Design review: an antibody Fv against an OsmC family protein

The site on this OsmC family protein from Acidobacteriota poses a problem of mixed charge. Glutamates lie close to lysines and an arginine across a helix and neighbouring strands, with some hydrophobic side chains among them, so a binder residue that pairs with one charge risks being repelled by the next.

Target sequence: MKGKIRWIQNLQFEAETENGHKIKMDAPKTSHGDDTAPTPMQYVLLGTAGCTAFDVVVILKKKKQNVKNFEVEVSAKRADTHPKVFTEIEILYKIYGENISEKAVEQAIKLSKEKYCSASIMIGKTAKITTRYEIIEA

Starting Fv: VH: EVQLQQSGPELVKPGASVKMSCKASGYDFTDHYMNWVKQSHGKSLEWIGRIYPKYGKTFYNQKFKGKATLTVDKSSRTAHMELRSLTSADSALYFCVRGLDHSRTKFAYWGQGTTVTVSS VL: DILLTQSPAILSVSPGERVSFSCRASQSIDEHLHWYQQRTNGSPRLVIKYADELVSGIPSRFSGSGSGTDFTLSINSVESEDIADYYCQQVNNRPLTFGGGTKLEIK

Co-folded model of the target and the binder:
Amino acid sequence: MKGKIRWIQNLQFEAETENGHKIKMDAPKTSHGDDTAPTPMQYVLLGTAGCTAFDVVVILKKKKQNVKNFEVEVSAKRADTHPKVFTEIEILYKIYGENISEKAVEQAIKLSKEKYCSASIMIGKTAKITTRYEIIEA
Amino acid sequence: EVQLQQSGPELVKPGASVKMSCKASGYDFTDHYMNWVKQSHGKSLEWIGRIYPKYGKTFYNQKFKGKATLTVDKSSRTAHMELRSLTSADSALYFCVRGLDHSRTKFAYWGQGTTVTVSS
Amino acid sequence: DILLTQSPAILSVSPGERVSFSCRASQSIDEHLHWYQQRTNGSPRLVIKYADELVSGIPSRFSGSGSGTDFTLSINSVESEDIADYYCQQVNNRPLTFGGGTKLEIK
């Protein structure tokens, strides 16, 4: 896995993955940035959420669940002192569908948290990760 | 601590309507389904329906469609059920119920019940 | 609607005996069945979820088994505080339905 980060100006950077996808990074104005893009730590948080979101949607598909839409909300608390690591992360899975099995959802989250989600396992060594879900019927 | 406090007993005449309340505390009211369950004297429990307070979306047992109306008031964290065109068959104990965690079906938190008596 | 048939209507046992409650579904519901205890003048209390999973805070003398159409709740050594009505609930299909209940009495 390879990538490149190129300085644009001030605290603005452009990152590129080896398969050619580009994203931007910046900092808030309170940190002397221009607030034109997410911060690096916001990408870390979203990367954690995306990792487990991928696991859960794939597992629910394998369990033949009729998922019509899927969202993940994530929030975090940071340490008060440098390096201000994430100390707590809360993940909320929102499953929209018809006749969704609650047990299937609970199993999918458990498998992601304990076995498949490399990002949450890595981050979980320094942050307490809690999970919850909502099933919204169509 | 999750608590569901239901309104007091109702004595009503046939043909009338009644609206009962279920006030929630100890949790985020909008993120959890509220179910309603009827218990007739000496009979099994019957699921009436549920409402998701965040979106106001309701699901009814077909047997209670037209009989029961579920609503919420998010600002007061209160769920309501209205029963209309009351008959003696509607005399029962009525519970509001929240699930375990975010479950729609694992009925872990029950109100104390509201007794409705339809008298001739 | 899925019909749940609980039998017998009344179980009468001596303290310390093992007791089993039966719940039969009119069609397969896999393991999508919960069990409730209701003491006199009380609200129902969730005892077993998903047929065989003990709920936190429920004494270990309670257990559940079954899948498909036949389900059993067991108390391996009945205590006086277990005097109650017991209900099964299927959650496989809407509408959610309950069994008619089994009353546990202590001799």

All structures and outcomes here are computational predictions, and none has been checked by experiment. Numbering is sequential along each chain rather than by an antibody scheme. Binder residues are marked heavy-chain or light-chain, and unmarked residue numbers belong to the target.

In the starting design, CDR-H3 meets the helix at E102 and E106 and reaches the strand running from R132 to E137. CDR-H1 and CDR-H2 line that strand, while the light chain contacts K103, E106 and E137. Each variant is made from and compared with the parent, meaning the best design so far.

(1) Heavy-chain D31E, Y55I and S103Q together greatly reduce predicted binding. In the parent, the aspartate forms a salt bridge with R132, the tyrosine rests against I136, and the serine hydrogen-bonds to E102. The variant cannot be placed reliably on the target, so its contacts are unknown and no single mutation can be blamed. The starting design remains the parent.

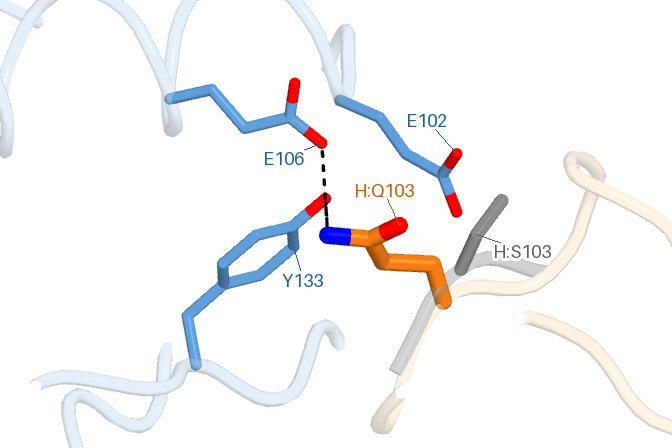
Heavy-chain S103Q is shown with E102, E106 and Y133, with the old side chain in gray, the new one in orange and target residues in blue. In every panel, a dashed line is a polar contact in that particular model; some don't hold up in repeat predictions, and the text doesn't count them.

(2) Heavy-chain D31N, in CDR-H1, leaves predicted binding essentially unchanged. The aspartate pairs with R132 but also sits near the negative E134, whereas the neutral asparagine only grazes R132. Losing an attraction and a repulsion together may roughly cancel out. The mutation is not kept.

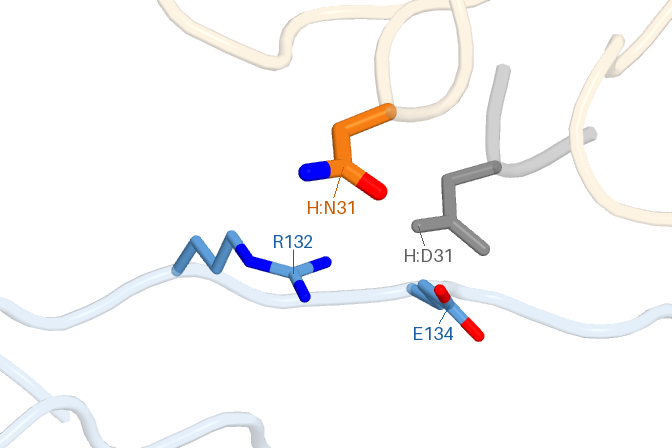
Heavy-chain D31N is shown beside R132 and E134.

(3) With heavy-chain Y52H, in CDR-H2, predicted affinity stays about level. The tyrosine hydrogen-bonds to E134 and lies against I136, while the smaller histidine hardly reaches E134. Heavy-chain Y55 picks up a hydrogen bond to that glutamate, which may compensate. The parent stays the same.

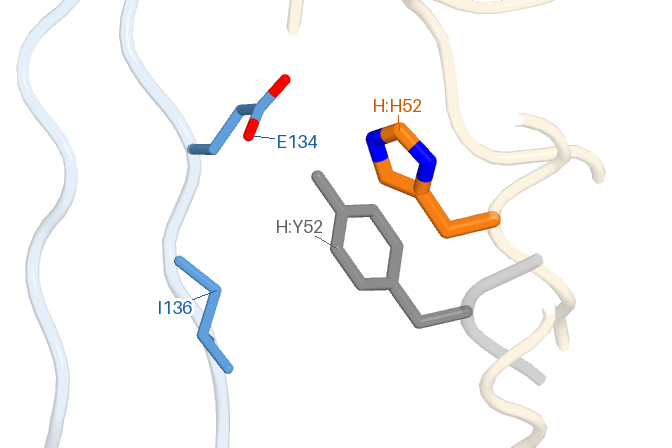
Heavy-chain Y52H appears with E134 and I136.

(4) Heavy-chain Y33N, in CDR-H1, improves predicted binding. The tyrosine hydrogen-bonds to the backbone of I135 and E137, but the asparagine has no lasting contact with the target. Heavy-chain Y55 gains a hydrogen bond to E134. Meanwhile, heavy-chain R50 loses its salt bridge to E137, heavy-chain H102 its contact with Y133, and heavy-chain R104 its bond to the I100 backbone. These changes, mostly losses, do not explain the gain. This variant becomes the parent.

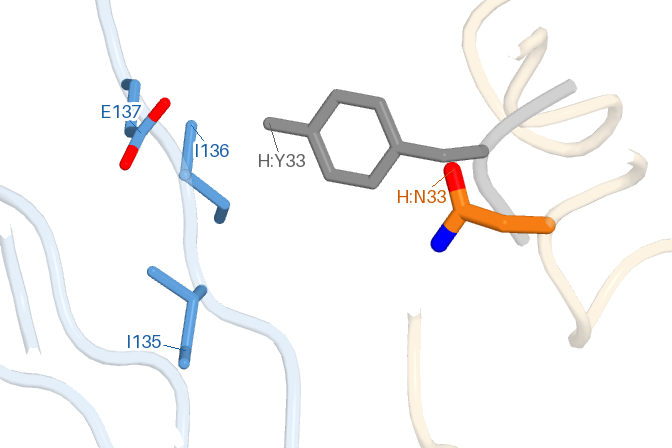
Heavy-chain Y33N is drawn alongside I135, I136 and E137.

(5) Combining heavy-chain D31A, Y55R and K57W makes the modelled interaction much weaker. Alanine gives up the salt bridge to R132. In this parent, heavy-chain Y55 hydrogen-bonds to K94 and E134, and arginine replaces those bonds with a positive charge close to K94. The tryptophan settles against I136, where the lysine only brushes E137 and A138. Lost polar contacts and new repulsion plausibly outweigh the added packing, and the variant is dropped.

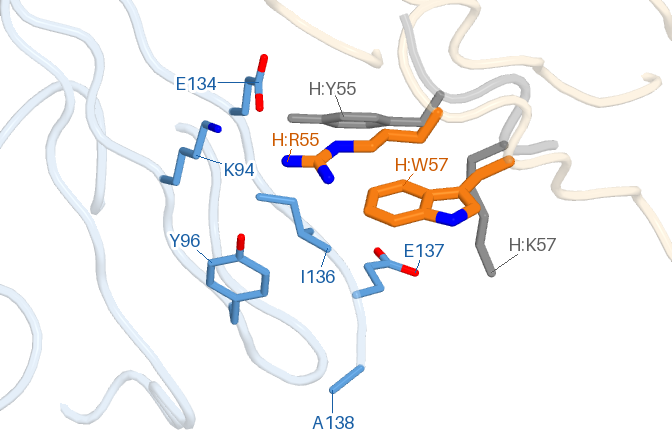
Heavy-chain Y55R and K57W are shown among K94, Y96, E134, I136, E137 and A138.

(6) Heavy-chain R104K, in CDR-H3, lowers predicted affinity. Arginine forms salt bridges with E102 and E137 while lying against I135. Lysine keeps the E137 bridge and the bond from its own backbone to E102, and it bonds to the I135 backbone, but the E102 salt bridge disappears. Heavy-chain R50 pairs with E137 again without making up the difference. Arginine's broad guanidinium group probably spans the glutamates better, and it is retained.

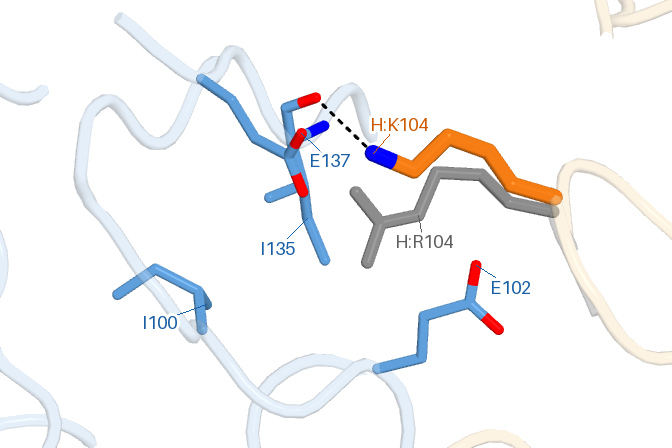
Heavy-chain R104K appears with I100, E102, I135 and E137.

(7) The set of heavy-chain Y52H, F59Y and T105D is expected to hurt binding. Histidine preserves the hydrogen bond to E134, and the new tyrosine leans on E137 and bonds to its backbone. The aspartate, however, replaces threonine's hydrogen bond to E102 with a like charge. That repulsion is a likely cause, though it is not isolated, and the decline comes even as heavy-chain R104 regains the I100 backbone and heavy-chain K106 pairs with E102. The parent stands.

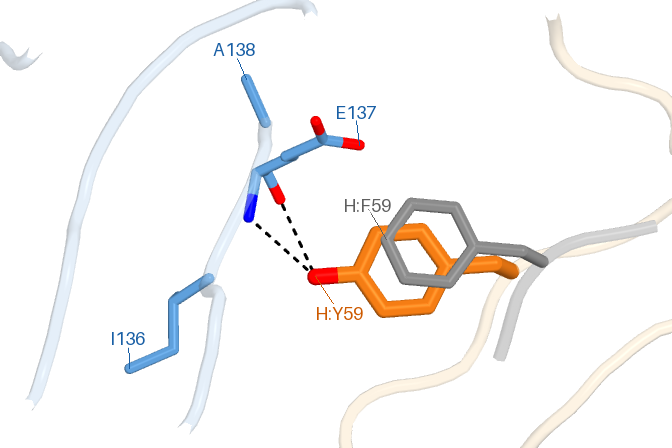
Heavy-chain F59Y is drawn with I136, E137 and A138.

(8) Light-chain E31D, in CDR-L1, makes no appreciable difference to predicted binding. Either acid lies against K103 and forms a salt bridge with it, suggesting that the flexible lysine accommodates the shorter side chain. The parent keeps its glutamate.

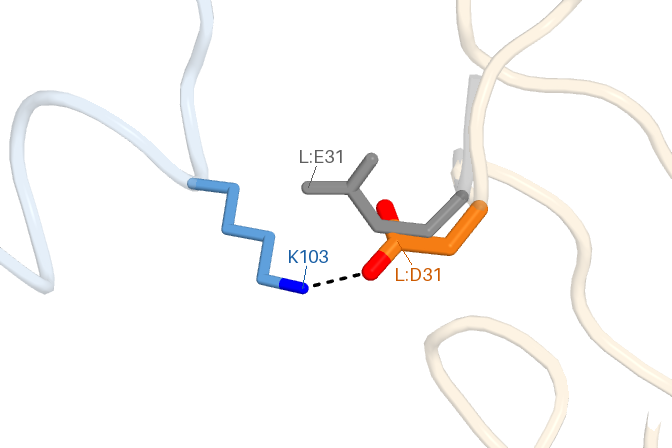
Light-chain E31D is shown next to K103.

(9) With heavy-chain D31N, Y52F and H102Y, the modelled interaction gets stronger. Asparagine hydrogen-bonds to R132 without placing a negative charge near E134. Phenylalanine loses the hydroxyl's bond to E134 but keeps its ring against that residue, and the new tyrosine rests on R132 as the histidine does. Heavy-chain R50 also recovers its salt bridge to E137. Since the asparagine alone makes no difference in the starting design, the gain may come from the aromatic changes or from the combination. All three mutations pass into the new parent.

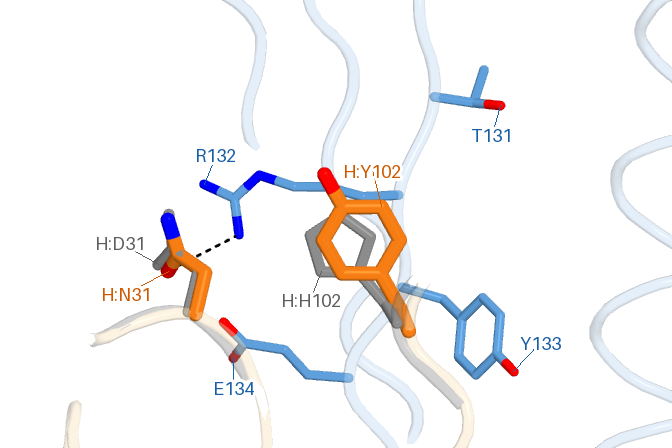
Heavy-chain H102Y and D31N appear with T131, R132, Y133 and E134.

(10) Heavy-chain K106R with light-chain E31M and R94K gives far lower predicted affinity. The parent's residues form salt bridges with E106, K103 and E137, respectively, and the variant has no dependable binding geometry to compare. Methionine removes a charge and the other swaps alter reach and shape, but their effects cannot be separated. None is carried forward.

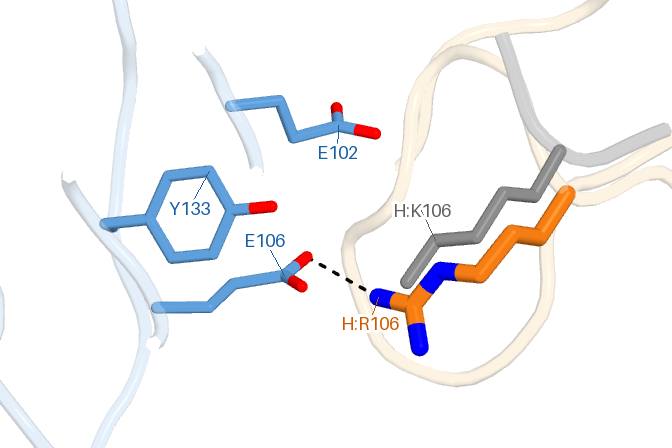
Heavy-chain K106R is shown with E102, E106 and Y133.

(11) Heavy-chain D28T plus light-chain E31D and V55I is expected to help binding. Heavy-chain position 28 and light-chain position 55 make no persistent target contact before or after, and light-chain D31 holds K103 as in variant 8. Elsewhere, heavy-chain K106 gains a salt bridge to E102 while heavy-chain R50 loses its own to E137. The contacts offer no clear explanation, and the effect may be indirect. This variant takes over as parent.

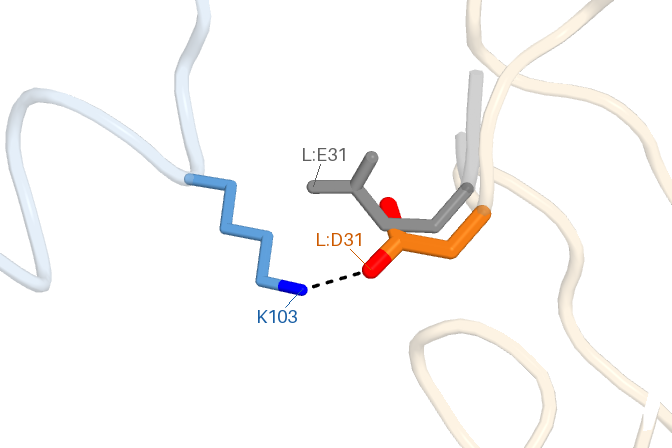
Light-chain E31D is drawn with K103.

(12) After heavy-chain N31K, Y102H and S103T, predicted binding is sharply reduced. Lysine reaches E90 but trades the hydrogen bond to R132 for a like charge beside it. Histidine stays on R132 yet loses the Y133 contact that tyrosine makes in this parent, and threonine touches E102 without serine's hydrogen bond. Heavy-chain Y55 also stops packing against E134, and heavy-chain K106 loses its bridge to E102. Any of these losses could contribute, and the parent is retained.

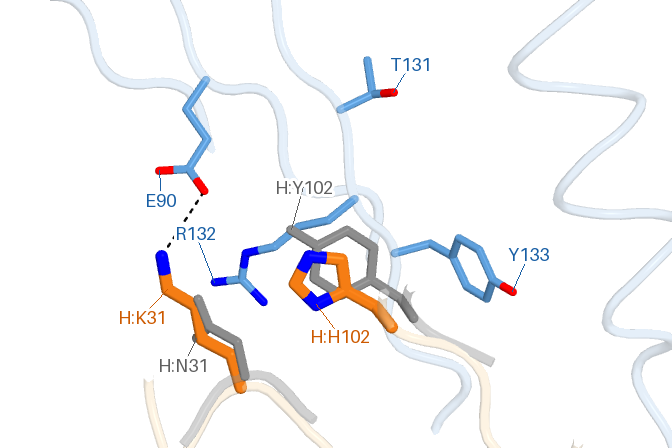
Heavy-chain Y102H and N31K are shown with E90, T131, R132 and Y133.

(13) Heavy-chain N31Y, F52L and Y102L leave the modelled interaction far weaker. The tyrosine lies against R132 without asparagine's hydrogen bond, and heavy-chain L52 falls out of contact with E134. Heavy-chain L102 still meets R132 and Y133. Flat rings may cover this strand better than branched leucines do, although the lost hydrogen bond could matter as well. The variant is set aside.

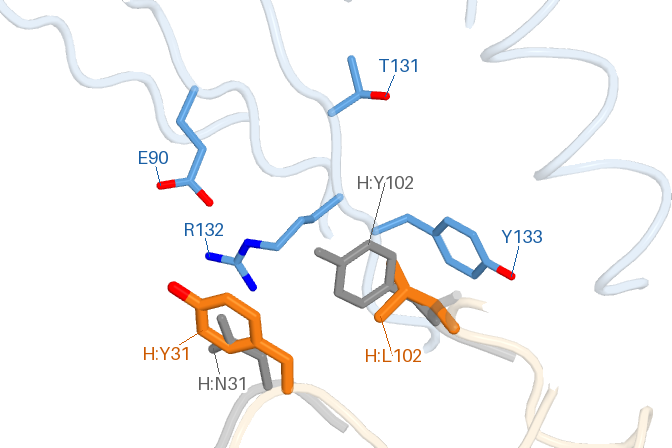
Heavy-chain Y102L and N31Y appear beside E90, T131, R132 and Y133.

(14) Heavy-chain T105K, in CDR-H3, greatly lowers predicted affinity. Threonine hydrogen-bonds to E102, and although lysine might seem suited to this acidic patch, no trustworthy arrangement of the complex emerges. Together with the aspartate in variant 7, this suggests a need for a small, neutral hydrogen-bond donor rather than either charge. The threonine stays.

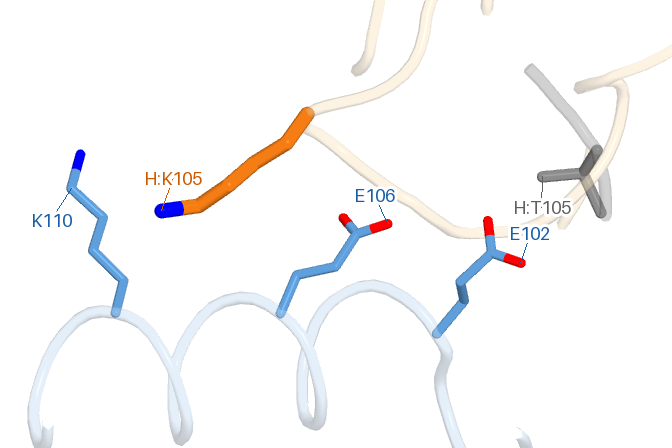
Heavy-chain T105K is overlaid on the parent's pose with E102, E106 and K110.

(15) Heavy-chain S103F, also in CDR-H3, is expected to hurt binding severely. Phenylalanine cannot supply serine's hydrogen bond to E102 and may be too bulky for the space, though the variant's position on the target is too uncertain to tell. The variants carrying glutamine or threonine here also fare badly, albeit alongside other mutations, which fits a need for serine's particular size and bonding geometry. The serine is kept.

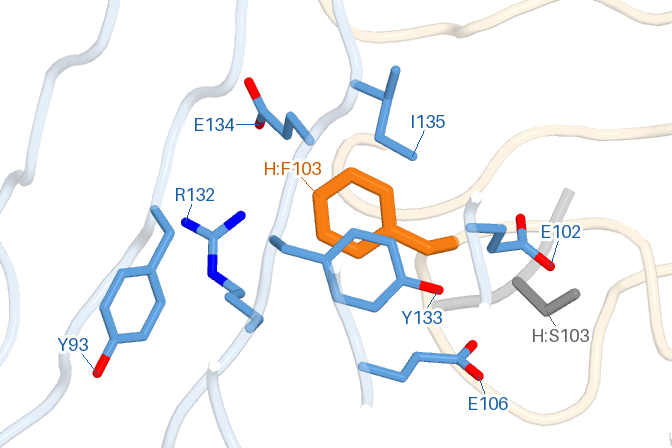
Heavy-chain S103F is overlaid on the parent's pose among Y93, E102, E106, R132, Y133, E134 and I135.

The best design overall is variant 11, carrying heavy-chain D28T, D31N, Y33N, Y52F and H102Y with light-chain E31D and V55I. Its predicted binding is much improved over the start, and confidence in its modelled interface is moderate.

Final Fv: VH: EVQLQQSGPELVKPGASVKMSCKASGYTFTNHNMNWVKQSHGKSLEWIGRIFPKYGKTFYNQKFKGKATLTVDKSSRTAHMELRSLTSADSALYFCVRGLDYSRTKFAYWGQGTTVTVSS VL: DILLTQSPAILSVSPGERVSFSCRASQSIDDHLHWYQQRTNGSPRLVIKYADELISGIPSRFSGSGSGTDFTLSINSVESEDIADYYCQQVNNRPLTFGGGTKLEIK

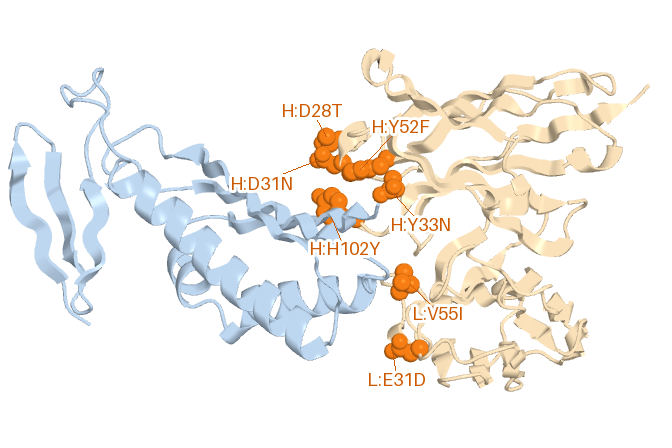
The whole final complex is shown with the target in pale blue, the binder in pale orange and the side chains that differ from the start as orange spheres.

The predictions favor a CDR-H3 organised around E102. Small hydroxyl side chains at heavy-chain S103 and T105 hydrogen-bond to it, heavy-chain R104 bridges it to E137, and heavy-chain K106 bridges it to E106. An acid of either length at light-chain position 31 suits K103. Light-chain H32, Y50 and R94 add polar contacts to S101, E106 and E137, respectively, though their individual value is untested.

Along the strand, the favored combination is a neutral amide at heavy-chain N31 facing R132, aromatic rings at heavy-chain F52 and Y102, and heavy-chain Y55 bonding to K94 and E134. That evidence comes mostly from grouped mutations, while the preference for asparagine over tyrosine at heavy-chain position 33 is isolated but unexplained. The predictions argue against bulk at heavy-chain position 103, lysine at heavy-chain position 104 and charge at heavy-chain position 105, and, more tentatively, against adding positive charge beside K94 or R132.